Engineer: The target is a helix-turn-helix transcriptional regulator from Bifidobacteriaceae: MTTATISPKVAAQAESVSLQDIVTRNMKVAMTLRNVKQKDLANALGVDRSSISQKMTRRVAWSLEDIEKASDFFHVKPEALVAGHGFEPWTSGL

The starting antibody Fv, numbered sequentially along each chain, is: VH: EVQLVQSGAEVKKPGSSVKVSCKASGGSFRTSVFSWVRQAPGQGLEWMGGILPQADLDNYAQKFQGRVTITADESTSTAYMELSSLRSEDTAVYYCARALILRGSYLDSWGQGTLVTVSS VL: NFMLTQPHSVSESPGKTVTISCTRSSGSIGRYPVYWYQQRPGSAPTTVIYRNDERPSGVPDRFSGSIDSSSNSASLTISGLKTEDEADYYCQSGGGDIFAVVFGGGTKLTVL

Computed backbone of the complex, before any changes:
């Protein structure tokens, strides 16, 4: 078992959030706001339910097409799904 | 409408951890963001982090990243904040506060506060 | 990432009017709602202004809020000052990180 190896790579990862992480967070917030289940999002994106589960767990990346279709489905601008400052309902035109 | 009741005051030694609870009543637990806000003696309000239970999604202010963990237990409608590696400058009143996700960042309900004293 | 700057303290006599400013360091003040909280010693904050200029139920109409885009600031105005208005006042806004809540530094209001 590896004893505590602290590397600059680990520290850098702790300080940054990837764009895919931002999109995943925004999708989860949007689903909460709309009381949307993964099956409904899968239908809206034209993908299998398992594909949505894999995207939510970071096994598969969100595509630009996914973001465009999701923004239409949630009635938000695409920028709301990729913004690093979260999904503020007031600023997204809600 | 929602009431937030926090756990009682605590006295801690430097280097230890504290875990404060915040029990919510009045509904909307899953669709609320529960934030933790602290206030050192004579100082202003400082946001530490928050959690959205329905999405199991948490986030933290950079100052507290790596020292704070915020969790929620839906079965008891209780949010928790744990702060580790305590220092004397962590002496403060710790508030839980609630925002309805649909209302953005507005904190419409506040707990009574929990005094955490860190001293040798 | 942004800051909200308030004066440290203000004072005024009963019956007069005071204005507390809240200046946003980056991003437009008009894009994100501003909230104002009143806090008495030993108590949790309570809301006096919701979404820039709305009063919650139970807040006297002598409390008002406004936005000034040219100075990138919000203001809390309290007219007809009463001694019970003596408290700390915080502005708050969003538009930073997800779930993030940014407070101003707070203003101690003294009613002489």
């Amino acid at each position: 078992m590896t004893t505590a190896t602290i590397s600059p790579k680990v520290a850098a990862q702790a300080e940054s959030v990837s764009l895919q992480d931002i999109v995943t967070r925004n999708m989860k917030v949007a689903m909460t706001l709309r009381n949307v289940k993964q099956k409904d999002l899968a239908n809206a994106l034209g993908v299998d339910r398992s594909s949505i589960s894999q995207k939510m767990t970071r096994r598969v990346a969100w595509s630009l097409e996914d973001i465009e279709k999701a923004s239409d489905f949630f009635h938000v601008k695409p920028e709301a799904l990729v913004a690093g400052h979260g999904f503020e309902p007031w600023t997204s035109g809600l | 409408e929602v009431q937030l009741v926090q756990s009682g005051a605590e006295v801690k030694k430097p280097g230890s951890s504290v875990k404060v609870s915040c029990k919510a009543s009045g509904g909307s637990f899953r669709t609320s963001v529960f934030s933790w806000v602290r206030q050192a003696p004579g100082q202003g309000l400082e946001w530490m982090g928050g959690i959205l239970p329905q999405a199991d999604l948490d986030n933290y202010a950079q100052k507290f990243q790596g020292r704070v963990t915020i969790t929620a237990d839906e079965s008891t409608s209780t949010a928790y904040m744990e702060l580790s590696s305590l220092r004397s400058e962590d002496t403060a009143v710790y508030y839980c506060a609630r925002a309805l996700i649909l209302r953005g960042s507005y904190l419409d309900s506040w707990g009574q506060g929990t005094l955490v004293t860190v001293s040798s | 990432n942004f800051m909200l700057t308030q004066p440290h303290s203000v004072s005024e006599s009963p019956g007069k009017t005071v204005t507390i400013s809240c200046t946003r360091s980056s991003g437009s003040i008009g894009r994100y709602p501003v909230y104002w909280y009143q806090q008495r010693p030993g108590s949790a904050p309570t809301t006096v202004i919701y979404r820039n200029d709305e009063r919650p139920s139970g807040v006297p109409d002598r409390f008002s809020g406004s936005i000034d885009s040219s100075s990138n600031s919000a203001s809390l105005t309290i007219s007809g000052l009463k001694t019970e208005d003596e408290a700390d006042y915080y502005c708050q806004s969003g538009g930073g990180d997800i779930f993030a809540v940014v407070f101003g530094g707070g203003t101690k209001l003294t009613v002489l």

Analyst: Every structure and binding outcome here is computed rather than measured.

Engineer: Is the light-chain P33Y variant predicted to bind the target worse?

Analyst: Yes, worse. Pro33 in CDR-L1 rests against target Trp90, and with tyrosine there is no reliable pose. The compact proline ring may fit where a large aromatic cannot. The starting design remains the current lead.

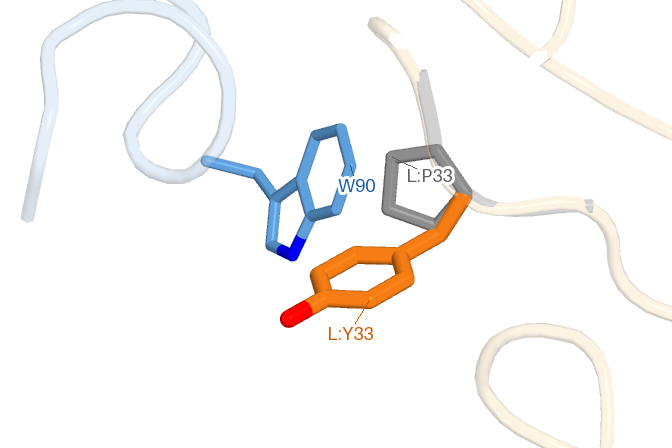
Light-chain P33Y laid onto the earlier pose near target Trp90, with the old side chain gray, the new orange and target residues blue. Here and below, any dashes link polar atoms that lie close in one sampled model; a bond that most other predictions lack is treated as absent in the text.

Engineer: Does light-chain R31Q make this a weaker binder in the predictions?

Analyst: No, predicted binding is about unchanged. This CDR-L1 arginine only grazes target Trp90 and Thr91, and glutamine grazes Thr91, so little seems at stake. The change is not kept.

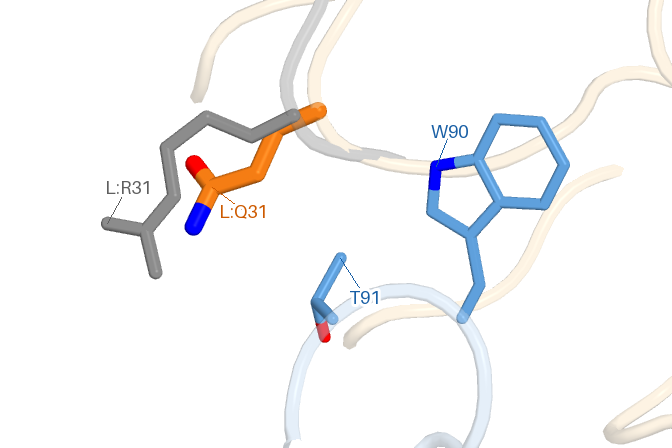
Light-chain R31Q beside target Trp90 and Thr91.

Engineer: Before I order heavy-chain S105I + light-chain Y32L, is it expected to hurt binding?

Analyst: Yes, predicted binding suffers. Ser105 in CDR-H3 brushes target Glu88, while Tyr32 in CDR-L1 brushes target His85, Trp90 and Thr91. The variant has no dependable pose. Losing two hydroxyls near polar residues may matter, but neither change is isolated.

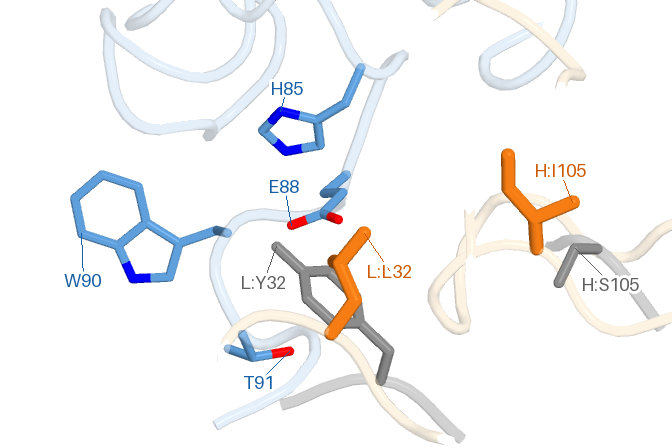
Heavy-chain S105I + light-chain Y32L with target His85, Glu88, Trp90 and Thr91.

Engineer: What is the expected affinity change for heavy-chain I101Y?

Analyst: A decrease. Ile101 in CDR-H3 sits against target Val29 and Leu33, a hydrophobic patch on a helix. Tyrosine yields no trustworthy pose, perhaps because it is too bulky or too polar.

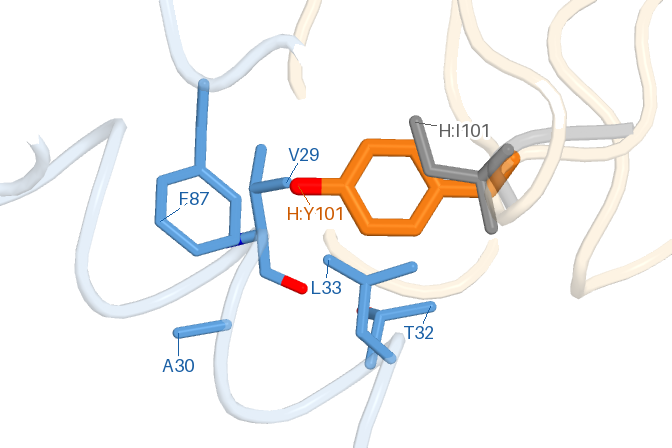
Heavy-chain I101Y laid onto the earlier pose near target Val29, Thr32 and Leu33.

Engineer: Is heavy-chain I101F predicted to bind worse?

Analyst: Yes, worse. The isoleucine's fit against target Val29 and Leu33 again gives way to an uncertain pose. Phenylalanine has no hydroxyl, so ring bulk is the likelier problem for both aromatics.

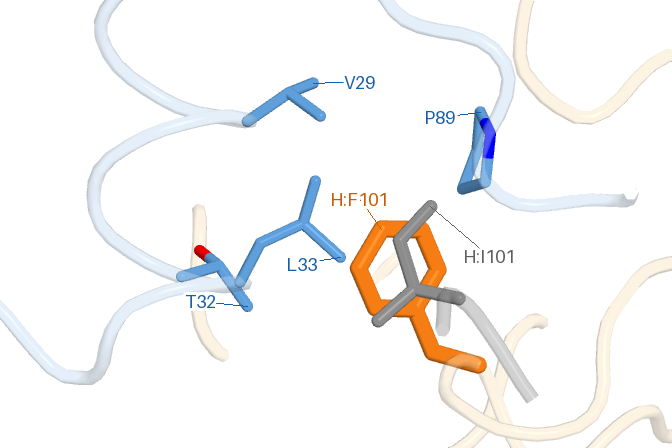
Heavy-chain I101F with target Val29, Thr32, Leu33 and Pro89.

Engineer: Does heavy-chain I101L + light-chain I98L weaken modelled binding?

Analyst: No, modelled binding strengthens, and this becomes the current lead. Leu101 keeps target Val29 and Leu33 and adds Thr32, while Leu98 in CDR-L3 keeps target Arg25 but leaves Val29. The pose shifts, and heavy-chain Arg30 now hydrogen-bonds to the backbone of target Thr32 and meets Asn35. Leucine's shape may suit the helix, though the credit belongs to the pair.

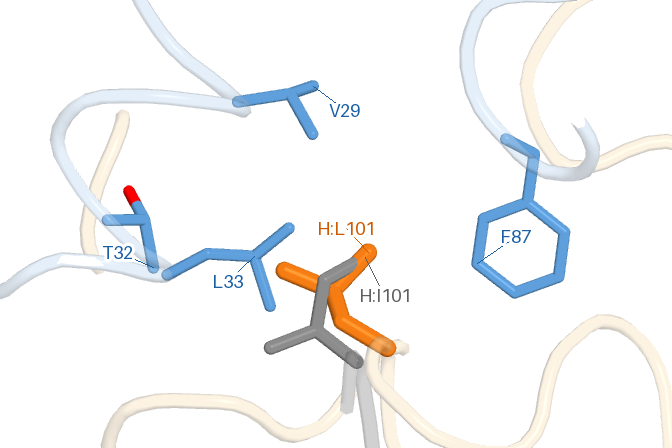
Heavy-chain I101L with target Val29, Thr32, Leu33 and Phe87.

Engineer: Before I order heavy-chain L107F, is it expected to hurt?

Analyst: Yes, predicted binding suffers badly. Leu107 in CDR-H3 has no stable target contact, yet phenylalanine leaves no reliable pose. Contacts don't explain this; the larger ring might disturb the loop's support.

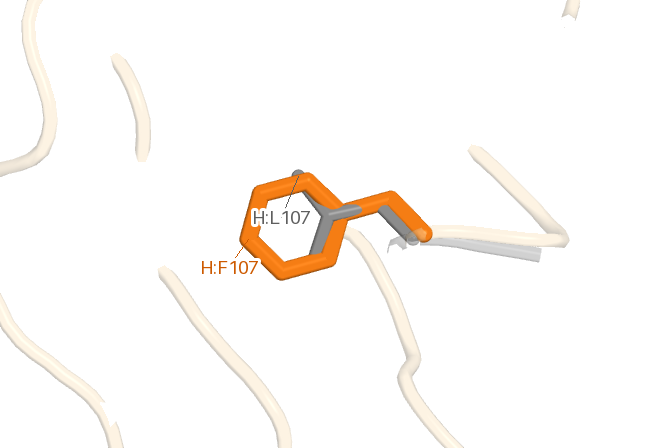
Heavy-chain L107F laid onto the earlier pose, with no target residue close enough to draw.

Engineer: What affinity change is expected for heavy-chain Q54P + light-chain F99I?

Analyst: A large decrease. Gln54 in CDR-H2 lies against target Thr32, and Phe99 in CDR-L3 against target Phe87. The variant cannot be placed with confidence. Proline may distort its loop, or the aromatic contact may be missed.

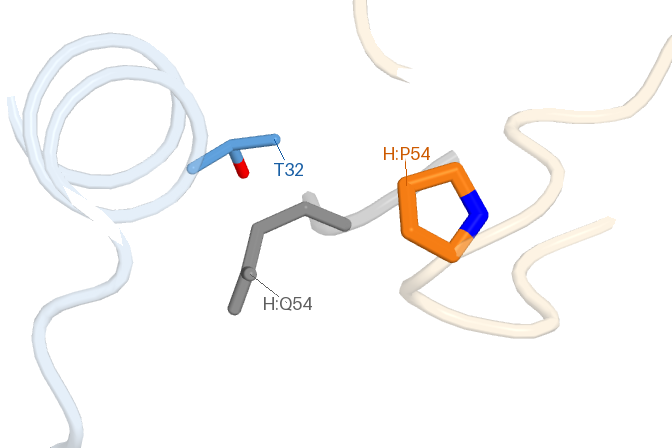
Heavy-chain Q54P beside target Thr32.

Engineer: Is light-chain Y32R + F99L predicted to bind worse?

Analyst: No, about equally. Arginine only skims target Glu88, where tyrosine fits closely, but leucine preserves the contact with target Phe87. Heavy-chain Ala55 and Gln65 gain contacts with target Lys28 and Gln13 respectively, possibly offsetting the loss. The current lead stays.

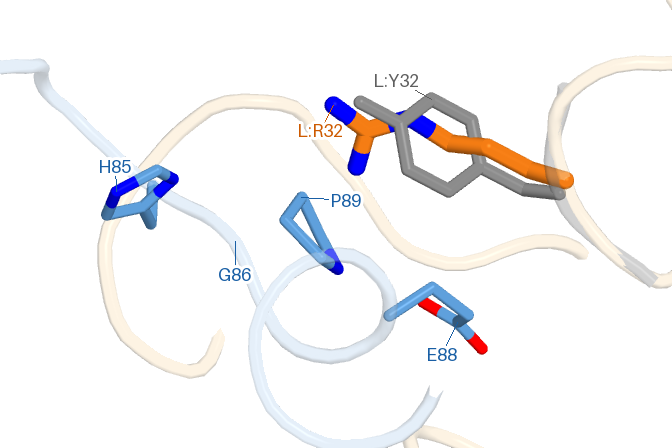
Light-chain Y32R with target His85, Gly86, Glu88 and Pro89.

Engineer: Does heavy-chain V33F + Q54S make a weaker binder in the predictions?

Analyst: Yes, it is predicted weaker. Val33 in CDR-H1 sits against target Phe87, whereas phenylalanine finds no lasting contact. Ser54, shorter than glutamine, hardly reaches target Thr32. The pose shifts and light-chain Leu98 picks up target Val29, apparently too little to compensate.

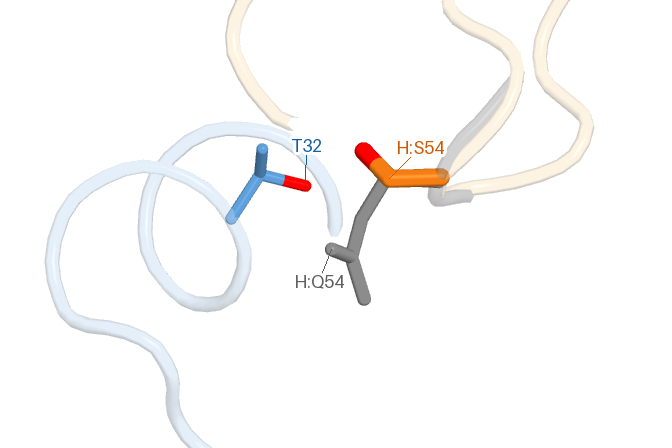
Heavy-chain Q54S near target Thr32, with the old binder laid onto the new pose.

Engineer: Before heavy-chain L102E goes on the order sheet, is it expected to hurt?

Analyst: No, it actually helps predicted binding and joins the current lead. Leu102 in CDR-H3 only grazes target Leu33; glutamate grazes Leu33 and Thr91. Such light contacts don't explain the gain, though a charged side chain may suit a partly exposed position.

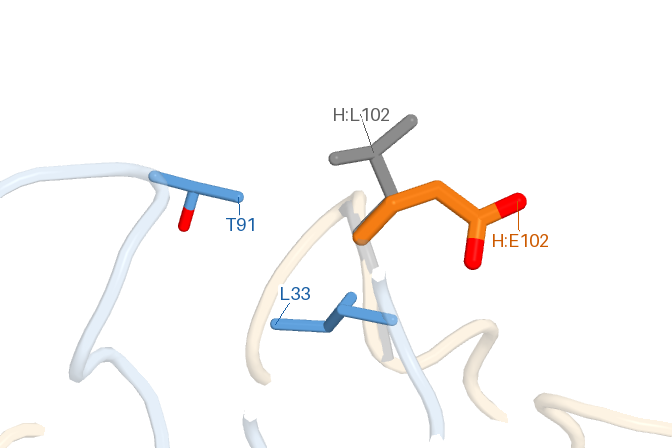
Heavy-chain L102E near target Leu33 and Thr91, with the old binder laid onto the new pose.

Engineer: What is the expected affinity change for heavy-chain R30Y + light-chain R51Y?

Analyst: A decrease. In CDR-H1, Tyr30 leans on target Thr32 and hydrogen-bonds to Asn35 and Lys37, but loses arginine's bond to the Thr32 backbone. In CDR-L2, Tyr51 loses a faint contact with target Thr91. The salt bridge from light-chain Asp97 to target Arg25 also goes, so the losses may outweigh the new bonds.

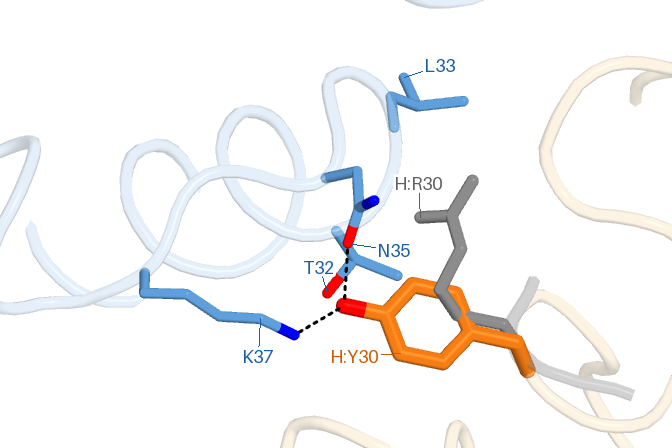
Heavy-chain R30Y with target Thr32, Leu33, Asn35 and Lys37.

Engineer: Is heavy-chain R30K + S105Y predicted to bind worse?

Analyst: Yes, worse. Lysine keeps the charge but loses arginine's hold on target Thr32 and Asn35. Ser105 hydrogen-bonds to target Glu88 through both backbone and side chain, whereas tyrosine scarcely meets it in the shifted pose. Either loss could be responsible.

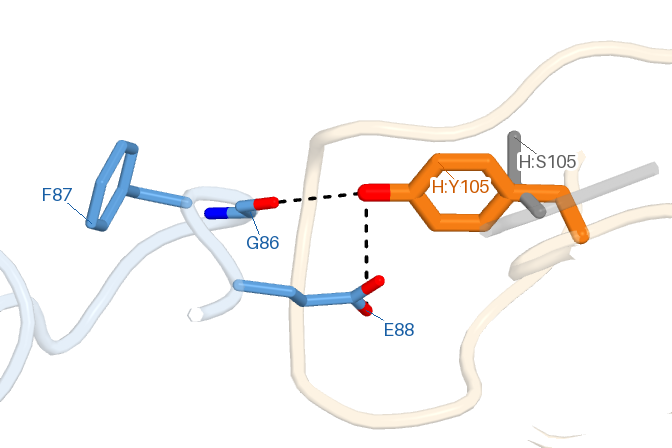
Heavy-chain S105Y with target Gly86, Phe87 and Glu88.

Engineer: Does light-chain G96S weaken modelled binding?

Analyst: No, modelled binding strengthens, and the change is kept. Gly96 in CDR-L3 merely brushes target His85 and Gly86, while Ser96 forms a backbone-to-backbone hydrogen bond with Gly86. Serine may steady the loop in a suitable shape, although light-chain Asp97 loses its salt bridge to target Arg25.

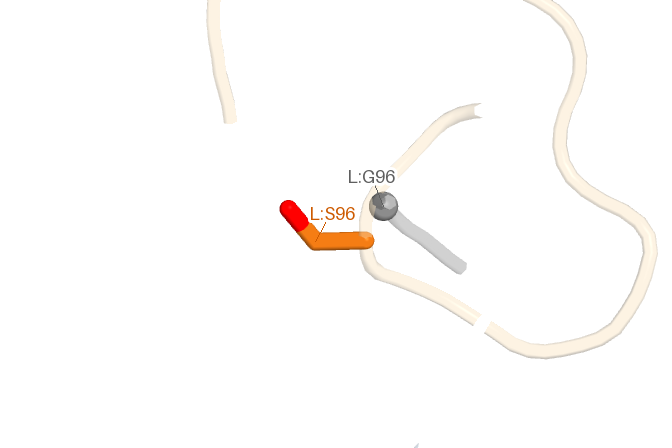
Light-chain G96S, with no target residue close enough to draw.

Engineer: Before I order heavy-chain V33F alone, is it expected to hurt?

Analyst: Yes, predicted binding suffers greatly. Valine's contact with target Phe87 gives way to no credible pose. This step isolates the change and suggests there is too little room for a ring, consistent with the earlier pair.

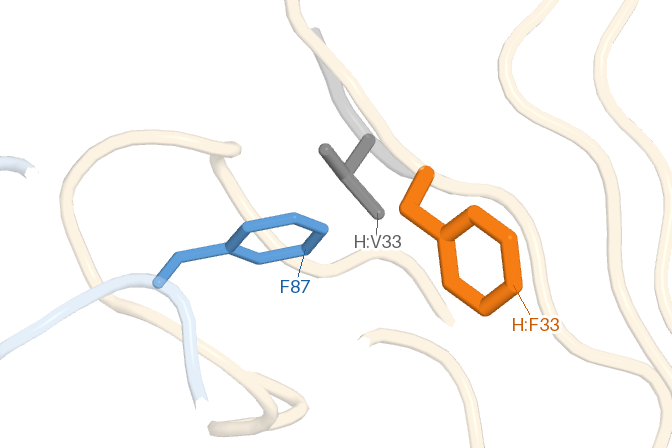
Heavy-chain V33F beside target Phe87.

Engineer: What affinity change is expected for heavy-chain A55Q + light-chain L98T?

Analyst: An increase, making this the current lead. Ala55 in CDR-H2 hardly reaches target Lys28 and Thr32; the longer glutamine lies along Lys28 and hydrogen-bonds to Thr32. Thr98 gives up leucine's close fit on target Arg25 and backbone bond to His85, but the light-chain Asp97 salt bridge returns.

Around target Thr32, heavy-chain Thr31 gains contact and heavy-chain Gln54 trades packing for a hydrogen bond, while heavy-chain Arg30 releases both it and target Asn35. The new polar network may explain the gain, but neither change earns credit alone.

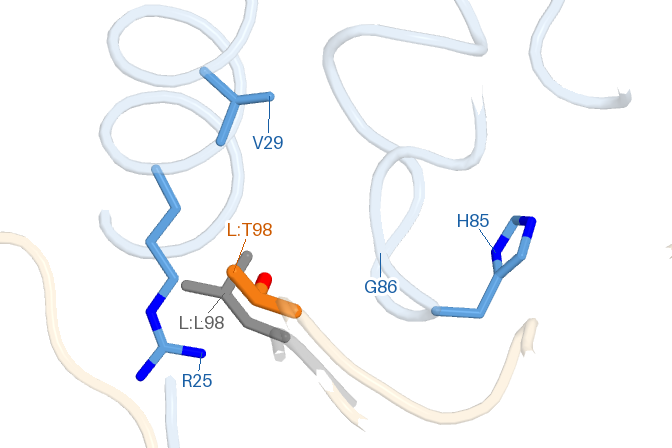
Light-chain L98T with target Arg25, Val29, His85 and Gly86.

Engineer: Is heavy-chain G104S predicted to bind worse?

Analyst: Yes, worse. Gly104 in CDR-H3 skims target Glu88. Serine hydrogen-bonds to it, and heavy-chain Glu102 gains a backbone bond to target Thr91. However, the pose shifts and light-chain Tyr32 loses its packing against Glu88, which may cost more than the bonds return.

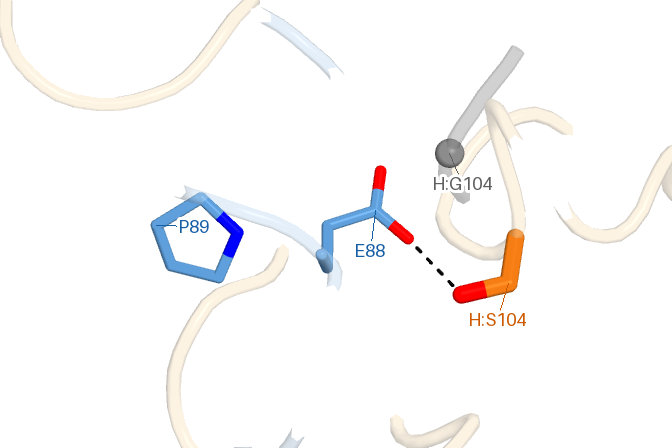
Heavy-chain G104S with target Glu88 and Pro89.

Engineer: Does heavy-chain S105H + light-chain T98L make a weaker binder in the predictions?

Analyst: Yes, it is predicted far weaker. His105 retains serine's backbone bond to target Glu88 and adds a side-chain bond, while Leu98 settles back onto target Arg25. In the shifted pose, light-chain Tyr35 hydrogen-bonds to Glu88, light-chain Arg51 forms a salt bridge with it, and heavy-chain Gln54 rests on target Thr32. These added contacts don't explain the drop.

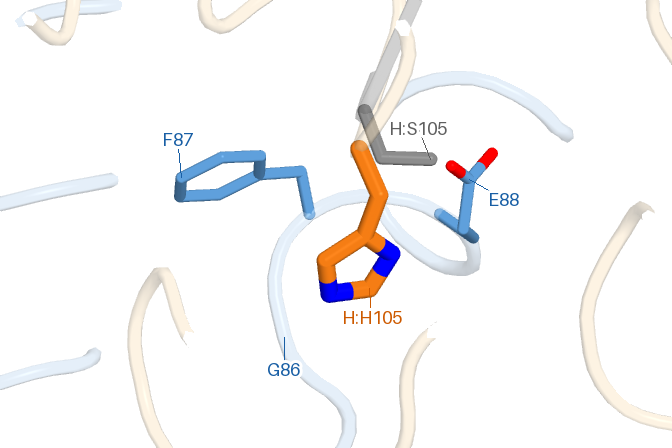
Heavy-chain S105H with target Gly86, Phe87 and Glu88.

Engineer: Which design comes out best overall?

Analyst: The one with heavy-chain A55Q + I101L + L102E and light-chain G96S + I98T, predicted to bind far better than the start, with a confident interface: VH: EVQLVQSGAEVKKPGSSVKVSCKASGGSFRTSVFSWVRQAPGQGLEWMGGILPQQDLDNYAQKFQGRVTITADESTSTAYMELSSLRSEDTAVYYCARALLERGSYLDSWGQGTLVTVSS VL: NFMLTQPHSVSESPGKTVTISCTRSSGSIGRYPVYWYQQRPGSAPTTVIYRNDERPSGVPDRFSGSIDSSSNSASLTISGLKTEDEADYYCQSGGSDTFAVVFGGGTKLTVL

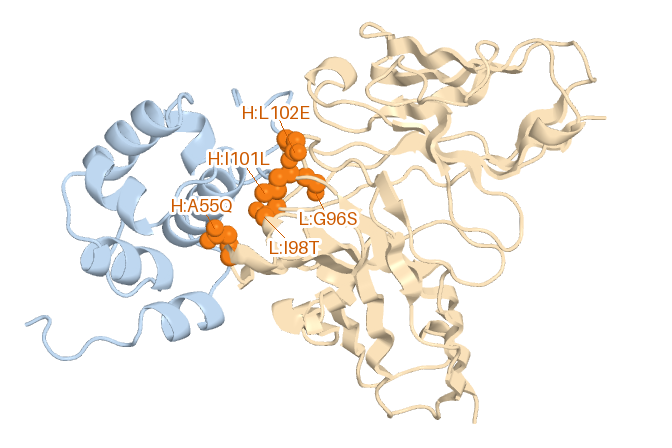
The final complex, with the target pale blue, the binder pale orange and side chains differing from the start as orange spheres.

Engineer: What does this target want from a binder?

Analyst: On the target's helix, the predictions favor a hydrophobic center with polar partners around it. Heavy-chain Leu101 covers target Val29, Thr32 and Leu33, with light-chain Phe99 also on Val29. Heavy-chain Thr31 and Leu52 rest against target Thr32, while heavy-chain Gln54 and Gln55 hydrogen-bond to it. Target Arg25 takes packing from heavy-chain Leu57 and a salt bridge from light-chain Asp97.

Along the target's His85 to Glu88 loop, they favor small residues, namely heavy-chain Gly104 and Ser105 and light-chain Ser96, plus light-chain Tyr32, which bonds to target His85 and lies against Glu88. At the margin, they prefer glutamate to leucine at heavy-chain 102.

They disfavor the aromatics tried at heavy-chain 33, 101 and 107 and light-chain 33. Larger residues at heavy-chain 105 also fare poorly, though only paired changes test them. Extra hydrogen bonds alone are no assurance of better predicted binding.